Target, a translation elongation factor-like protein from the Patescibacteria group: MLEIKDRKMTYQKVGKVVHFFDKILVAVIEATDGAIKVGDMVRIGEEGTGVEQKVESMQVEHAQVDGVAKGKEAALKVTAAVKTGDVVYKVKE

Starting binder, a nanobody: QVQLVESGGGLVQPGGSLRLSCAASGSLALMNLVGWYRQAPGEQRESVASMDSDGETKYADSVKGRFTISRDNAKNTVALQMNSLKPEDTAVYYCHALWSRGRSFGLYWGQGTQVTVSS

This is the structural model for those sequences.
């Protein structure tokens, strides 16, 4: 049996946007369903219309961090405007 | 890192006034935005008032005409004058400050100060 068969890139729901600071393009997200780390590829919003980006910086509880655990909130810089309620997905490999 | 400390909260009767103050350990003059948000138990947080680096202000509709945000960069403080207070203004009020440069940002807020408007 082949050790390499198919690699599937899937988007896993990890959270939602709970607040957006439009002046500086920073979204506050709640990691409702999974952790998020600096370096992850995410989509905020739906396929085709959402913001896709690498997570390059995050803050949790006022501190720069490498990630946010499930059940916690984090602020992250986004590349375009998002809306409160947008679902955050990350690429699962 | 920047620390923010709120003061001036308390118990007040409807129609009363309070002045909240926020002292910062870092330079507020370097921030893209400073402001106040509030949160009551069981409710979502609400942006109350903000001021950008140009001095332009923005207020929630629920507080326009009653609340005034001000900033004193020399004293490194942000204030919120709250007049004509109503029971629905009851919440914890948080000072916040933020900056962004390229892919980096800073977002800071304090511990909050309780405002209770009650007969």
């Amino acid at each position: 049996m082949l050790e390499i068969k198919d690699r599937k890139m899937t988007y896993q729901k990890v959270g939602k946007v709970v607040h957006f600071f439009d002046k500086i393009l920073v979204a506050v997200i709640e990691a409702t369903d999974g952790a998020i780390k600096v370096g992850d590829m995410v989509r905020i919003g739906e396929e085709g219309t959402g913001v896709e980006q690498k997570v390059e910086s995050m803050q949790v509880e006022h501190a720069q961090v490498d990630g946010v655990a499930k059940g916690k909130e984090a602020a992250l810089k986004v590349t375009a405007a998002v809306k409160t309620g947008d679902v955050v997905y990350k690429v699962k490999e | 890192q920047v620390q923010l400390v709120e003061s001036g909260g308390g118990l007040v009767q409807p129609g009363g006034s309070l002045r909240l103050s926020c002292a910062a350990s870092g330079s507020l003059a370097l921030m893209n935005l400073v402001g106040w948000y509030r949160q009551a138990p069981g409710e979502q947080r609400e942006s109350v008032a903000s001021m950008d680096s140009d001095g332009e202000t923005k207020y929630a509709d629920s507080v326009k005409g009653r609340f005034t945000i001000s900033r004193d960069n020399a004293k490194n403080t942000v204030a919120l004058q709250m007049n004509s207070l109503k029971p629905e203004d009851t919440a914890v009020y948080y000072c916040h400050a933020l900056w962004s440069r390229g892919r980096s940002f800073g977002l800071y807020w304090g511990q909050g100060t309780q405002v209770t408007v009650s007969s």

The site spans target strands carrying His19, Phe21, Val26 and Lys77, and loops that include Asp22 to Ile24 and Glu56 to Gln64. Numbering is sequential along each chain, without an antibody scheme. All structures and binding outcomes are predictions from modeled interfaces, not measurements. Swaps are in the binder, and each candidate is compared with the baseline, the best design so far. The starting baseline has no reliable pose.

## Candidate 1

What does p.Phe105Tyr + p.Leu107Phe do in CDR3?

Prediction: Binding is expected to weaken. The swaps add a hydroxyl at 105 and an aromatic ring at 107, but neither design docks convincingly, so contacts cannot explain the loss.

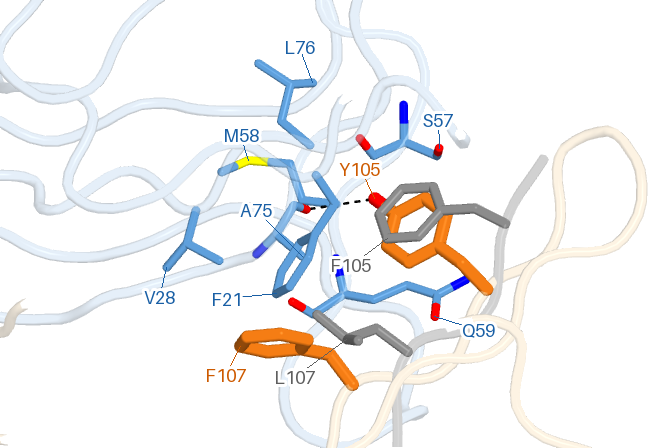
p.Phe105Tyr + p.Leu107Phe near target Phe21 and Met58, with old side chains gray, new ones orange and target residues blue. Here and below, any dashes link polar atoms that lie close in one sampled model; a bond that most other predictions lack is treated as absent in the text.

## Candidate 2

How does p.Phe105Tyr + p.Tyr108Phe fare?

Prediction: Predicted affinity falls. A hydroxyl effectively moves between CDR3 rings, and the pose stays uncertain. Tyr105 is common to both losses, though never tested alone.

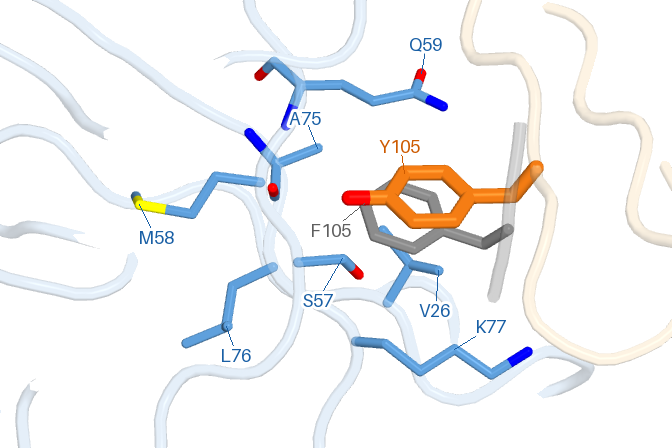
p.Phe105Tyr with target Val26, Met58 and Leu76.

## Candidate 3

What follows from p.Leu30Arg + p.Ser104Ala?

Prediction: The pair is predicted to be neutral. CDR1 gains a positive charge and CDR3 loses a hydroxyl, with no trustworthy pose emerging. The baseline stays.

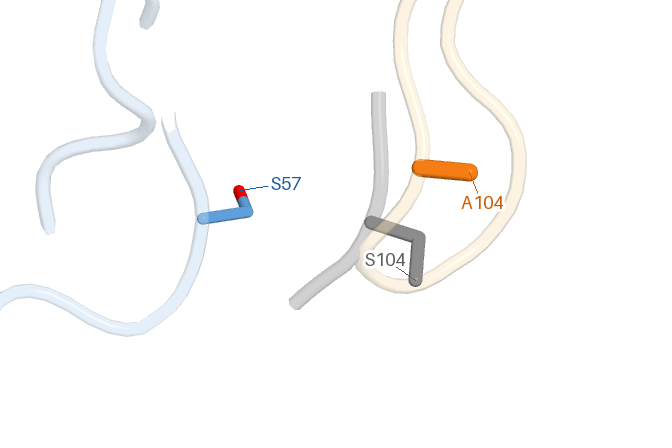
p.Ser104Ala with target Ser57.

## Candidate 4

What is the effect of p.Ser100Tyr + p.Phe105Lys?

Prediction: It is predicted to diminish binding. CDR3 gains a ring at 100 and trades another for a charge at 105. Without a settled pose, the cause is unclear.

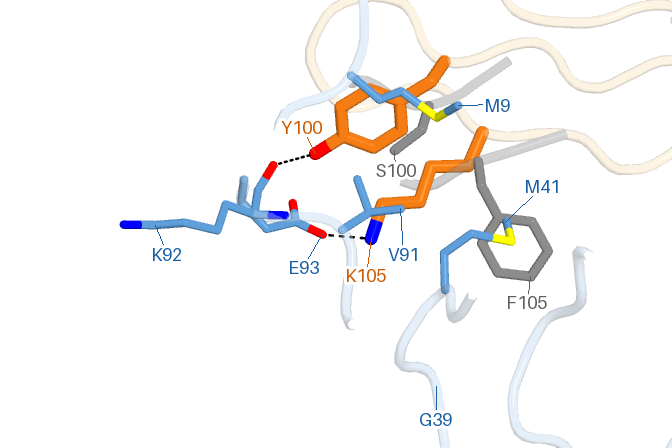
p.Ser100Tyr + p.Phe105Lys near target Met41 and Glu93, with the old binder laid onto the new pose.

## Candidate 5

How does CDR3 respond to p.Phe105Arg + p.Leu107Lys?

Prediction: The candidate is predicted to bind more weakly. Both hydrophobic side chains become positive and costlier to bury, though no dependable contacts confirm that explanation.

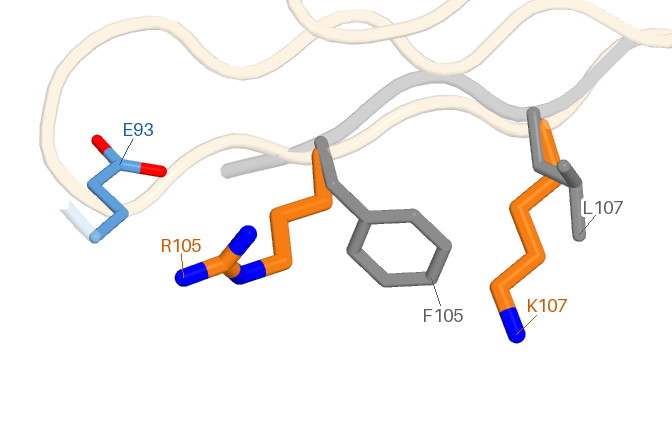
p.Phe105Arg + p.Leu107Lys near target Glu93, with the old binder laid onto the new pose.

## Candidate 6

What does p.Ser104Asp do alone?

Prediction: Predicted affinity is about unchanged. A pose emerges, but binder Asp104 only grazes target Ser57 and Lys77, perhaps too lightly to matter. The swap is not kept.

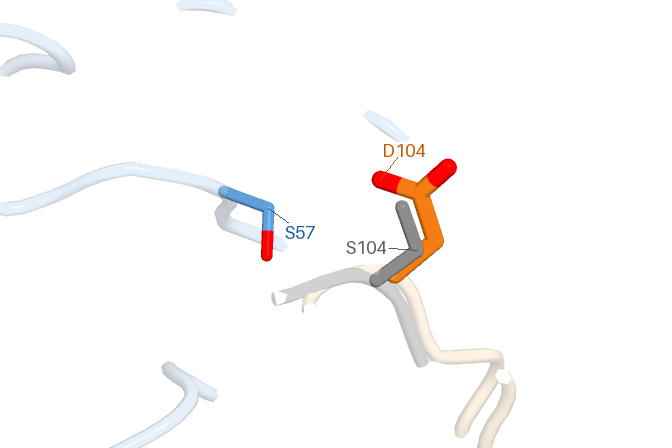
p.Ser104Asp with target Ser57.

## Candidate 7

What comes of p.Gly102Ser + p.Phe105Ser?

Prediction: The pair is predicted to be deleterious. CDR3 loses a flexible glycine and a large nonpolar ring. Docking remains uncertain, and either swap could be responsible.

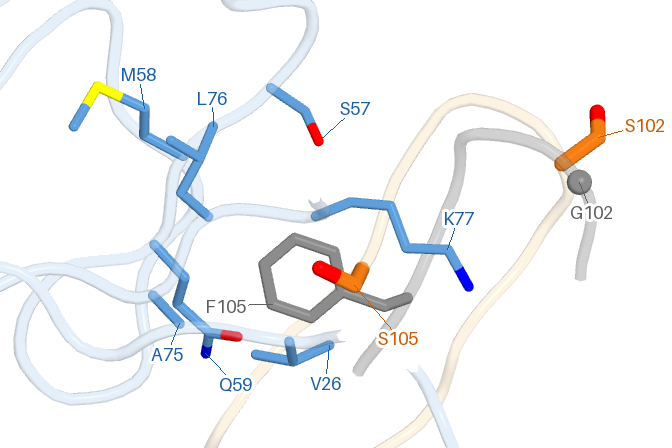
p.Gly102Ser + p.Phe105Ser with target Val26, Met58 and Lys77.

## Candidate 8

How does p.Phe105Asp fare alone?

Prediction: Predicted affinity falls. There is no reliable pose, but the isolated swap shows that phenylalanine suits this position better than a small acid, plausibly because it offers hydrophobic surface. The starting design remains the baseline.

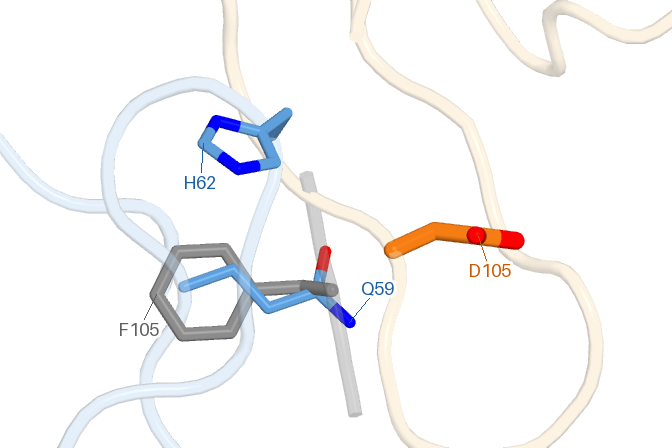
p.Phe105Asp near target Gln59 and His62, with the old binder laid onto the new pose.

## Candidate 9

What happens with p.Leu33Asp + p.Arg103Lys?

Prediction: The pair is predicted to boost binding and becomes the baseline. In the pose that now forms, CDR1 Asp33 rests against target Lys23. CDR3 Lys103 packs against target Glu56 and forms a salt bridge with it, while its backbone hydrogen-bonds to target Ser57. Both new residues meet opposite charges, a plausible benefit, but neither can be credited alone.

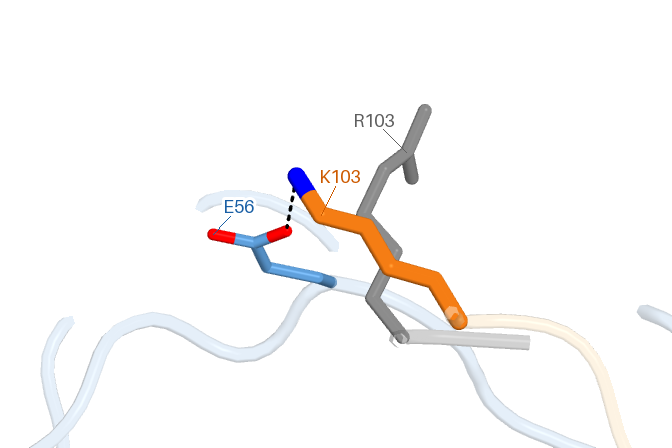
p.Arg103Lys with target Glu56.

## Candidate 10

What does p.Asp52Tyr do in CDR2?

Prediction: This candidate is predicted to bind much more tightly and is carried forward. Asp52 forms a salt bridge with target Lys23, whereas Tyr52 packs against that lysine. Binder Glu56 takes up a salt bridge to it, binder Asp33 loses contact with it, and binder Leu98 reaches target Val26.

Lysine has a hydrocarbon stem and a charged tip. The gain may come from a ring covering the stem while a neighboring acid satisfies the tip.

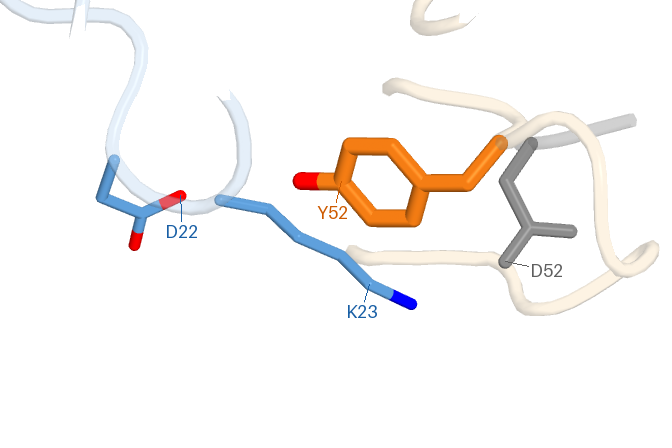
p.Asp52Tyr with target Asp22 and Lys23.

## Candidate 11

How does p.Leu30Ser + p.Met31Phe in CDR1 compare?

Prediction: Predicted affinity rises, making this the baseline. Neither position touches the target consistently before or after, and binder Phe105 loses a backbone hydrogen bond to target Gln59. The contacts do not explain the gain; an effect on loop shape is possible.

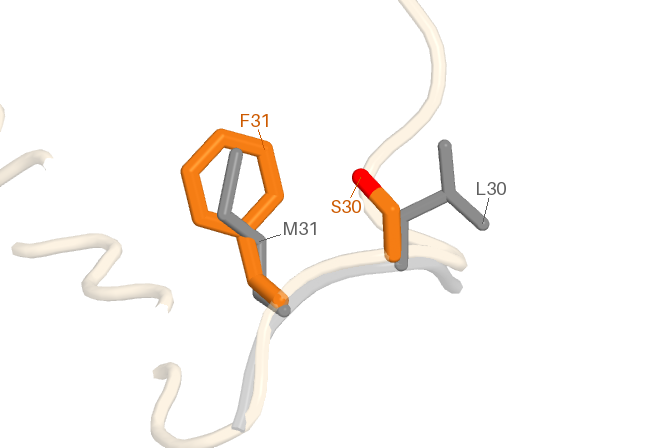
p.Leu30Ser + p.Met31Phe, with no target residue close enough to draw.

## Candidate 12

What is the effect of p.Leu98Val + p.Lys103Arg?

Prediction: Predicted affinity falls sharply. CDR3 Leu98 lies against target Phe21, Ile24 and Val26, but the shorter valine misses Val26. Arg103 keeps the backbone bond to target Ser57 while losing the packing and salt bridge with target Glu56. Binder Asp33 also leaves target Ile24.

Binder Ser100 now meets that isoleucine, and backbone bonds form to target Gln59 and His62, apparently without making up for the lost side-chain contacts.

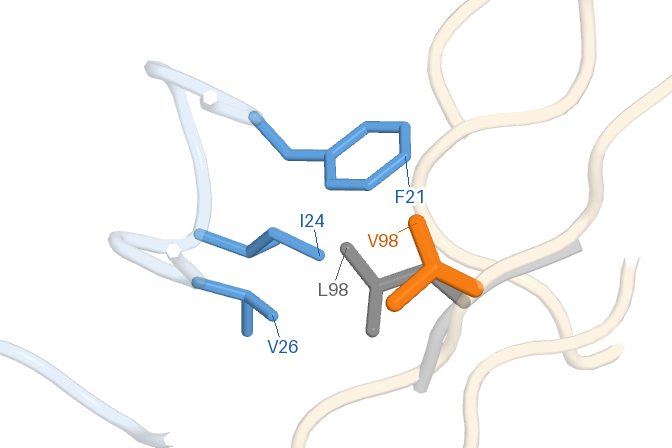
p.Leu98Val with target Phe21, Ile24 and Val26.

## Candidate 13

What follows from p.Tyr52Trp + p.Phe105Lys?

Prediction: The pair is predicted to be strongly deleterious, and the pose becomes unreliable. In the baseline, Tyr52 covers target Lys23, and Phe105 nestles among target Val26, Ser57, Met58, Gln59, Ala75, Leu76 and Lys77. A charge probably suits that partly hydrophobic pocket poorly, although tryptophan's bulk at 52 may also contribute.

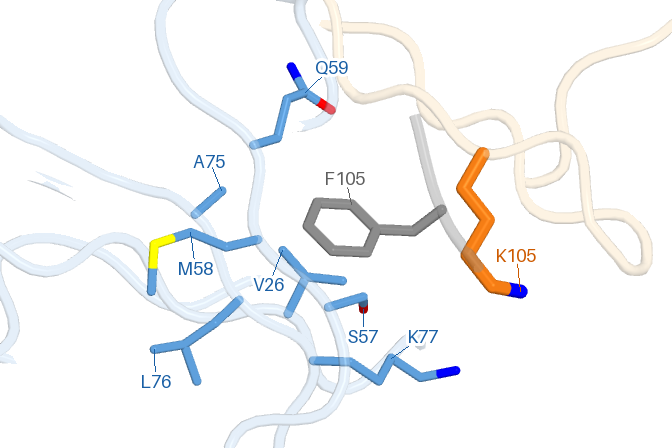
p.Phe105Lys laid onto the earlier design's pose, with target Val26, Met58 and Leu76.

## Candidate 14

How does p.Trp99Tyr + p.Lys103Pro fare?

Prediction: It is predicted to diminish binding. Position 99 has no lasting target contact with either ring. Pro103 retains the backbone bond to target Ser57 but gives up the packing and charge pairing with target Glu56. That is the likelier cost, despite a new backbone bond from binder Leu107 to target His62.

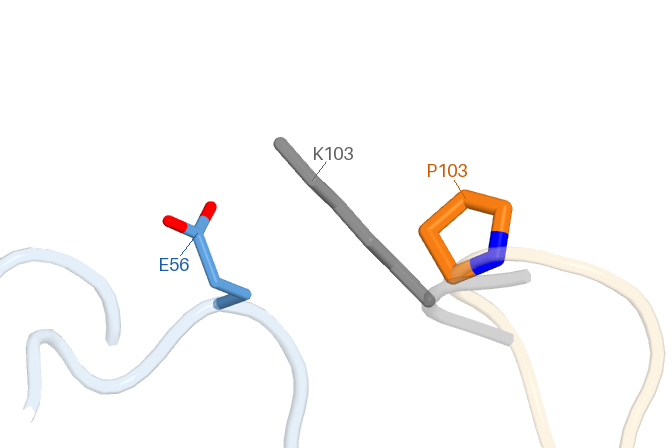
p.Lys103Pro with target Glu56.

## Candidate 15

What does p.Tyr52Met + p.Lys103Arg do?

Prediction: The candidate is predicted to bind far more weakly. Met52 still touches target Lys23, and here Arg103 preserves lysine's contacts, including the salt bridge. Elsewhere, binder Asp54 loses its salt bridge to target Lys23, and binder Asn32 and Asp33 leave target Ile24 as Ser100 meets it. Tyrosine's rigid ring may help organize these neighbors, but the swaps are not separated.

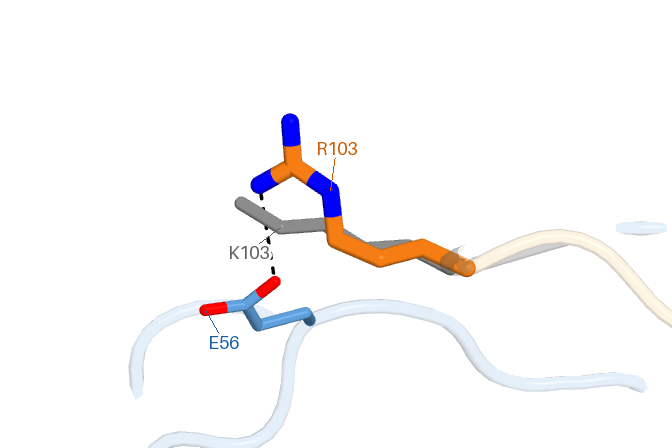
p.Lys103Arg with target Glu56.

## Candidate 16

What comes of p.Asp33Gly + p.Glu56Arg?

Prediction: Predicted affinity falls steeply, and no credible pose remains. Glycine removes the CDR1 side chain that rests on target Ile24. In CDR2, arginine replaces an acid paired with target Lys23, probably turning attraction into repulsion.

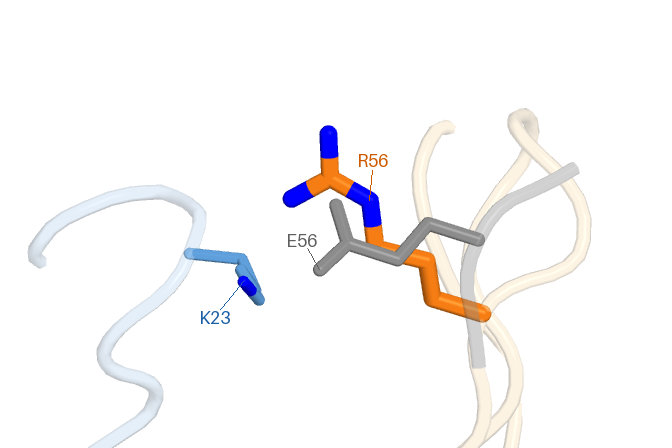
p.Glu56Arg with target Lys23.

## Candidate 17

How does CDR3 respond to p.Phe105Met + p.Tyr108Leu?

Prediction: The pair is predicted to be deleterious. Met105 keeps most of phenylalanine's contacts, losing target Ser57 and adding a backbone bond to target Gln64. Leu108, like tyrosine, lies against target His62. With contacts so similar, flat rings may simply fit better at one or both positions.

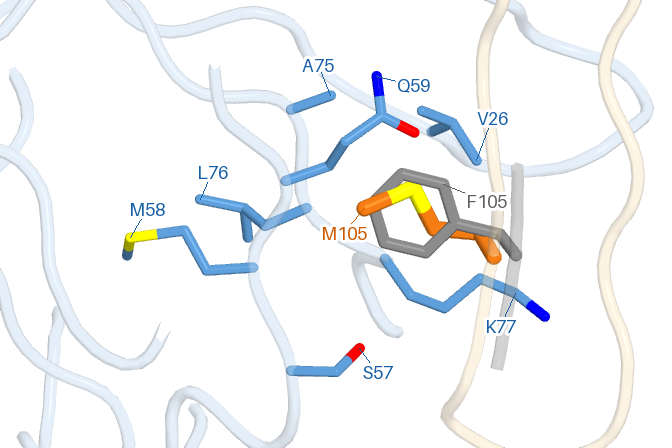
p.Phe105Met with target Val26, Ser57 and Met58.

## Candidate 18

What happens with p.Asn32Ser + p.Asp33Asn?

Prediction: These swaps are predicted to diminish binding greatly. Both CDR1 positions still touch target Ile24, and binder Tyr52 joins them, so contacts do not account for the drop. Losing a negative charge near target Lys23 could matter, as could shortening residue 32.

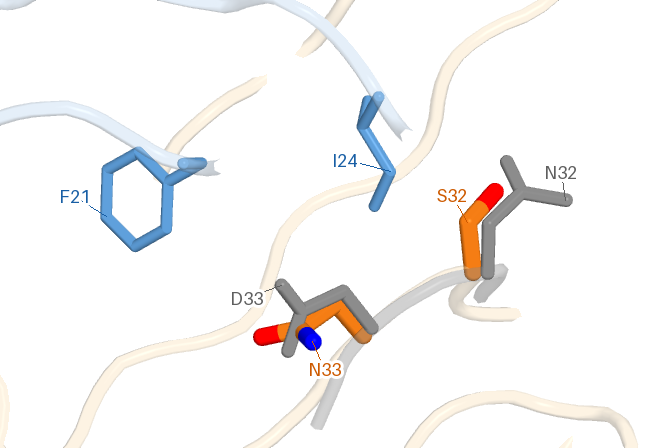
p.Asn32Ser + p.Asp33Asn with target Phe21 and Ile24.

## What the target wants

The best design is candidate 11: QVQLVESGGGLVQPGGSLRLSCAASGSLASFNDVGWYRQAPGEQRESVASMYSDGETKYADSVKGRFTISRDNAKNTVALQMNSLKPEDTAVYYCHALWSRGKSFGLYWGQGTQVTVSS

It carries p.Leu30Ser + p.Met31Phe + p.Leu33Asp + p.Asp52Tyr + p.Arg103Lys, has a confident modeled interface, and is predicted to bind far more tightly than the start.

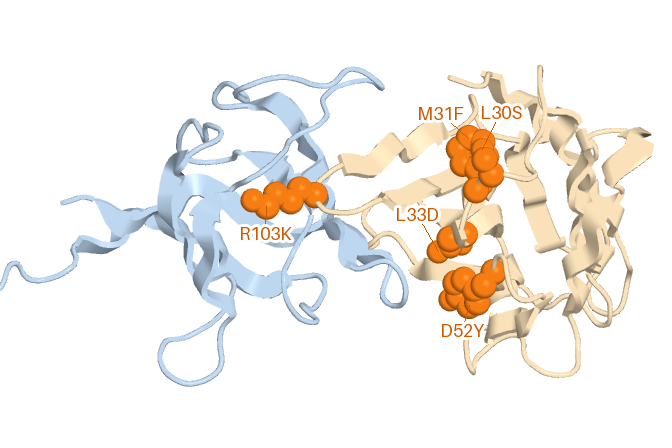
The final complex, with the target pale blue, the binder pale orange and side chains that differ from the start as orange spheres.

The predictions favor a hydrophobic CDR3 core: Phe105 in the pocket around target Val26 and Met58, Leu98 across target Phe21, Ile24 and Val26, and Leu107 against target Phe21. Binder Tyr108 lies against target His62, and the framework adds contacts with target His19 and Glu73.

Around that core, they favor complementary charges. Target Lys23 takes the ring of binder Tyr52 and the acids of binder Asp54 and Glu56, while binder Asn32 and Asp33 rest on neighboring target Ile24. Binder Lys103 pairs with target Glu56, and binder Lys58 with target Asp22.

The predictions argue against replacing Phe105, Tyr52 or Lys103, shortening Leu98, neutralizing Asp33 or making binder position 56 positive, though most of this evidence comes from paired swaps.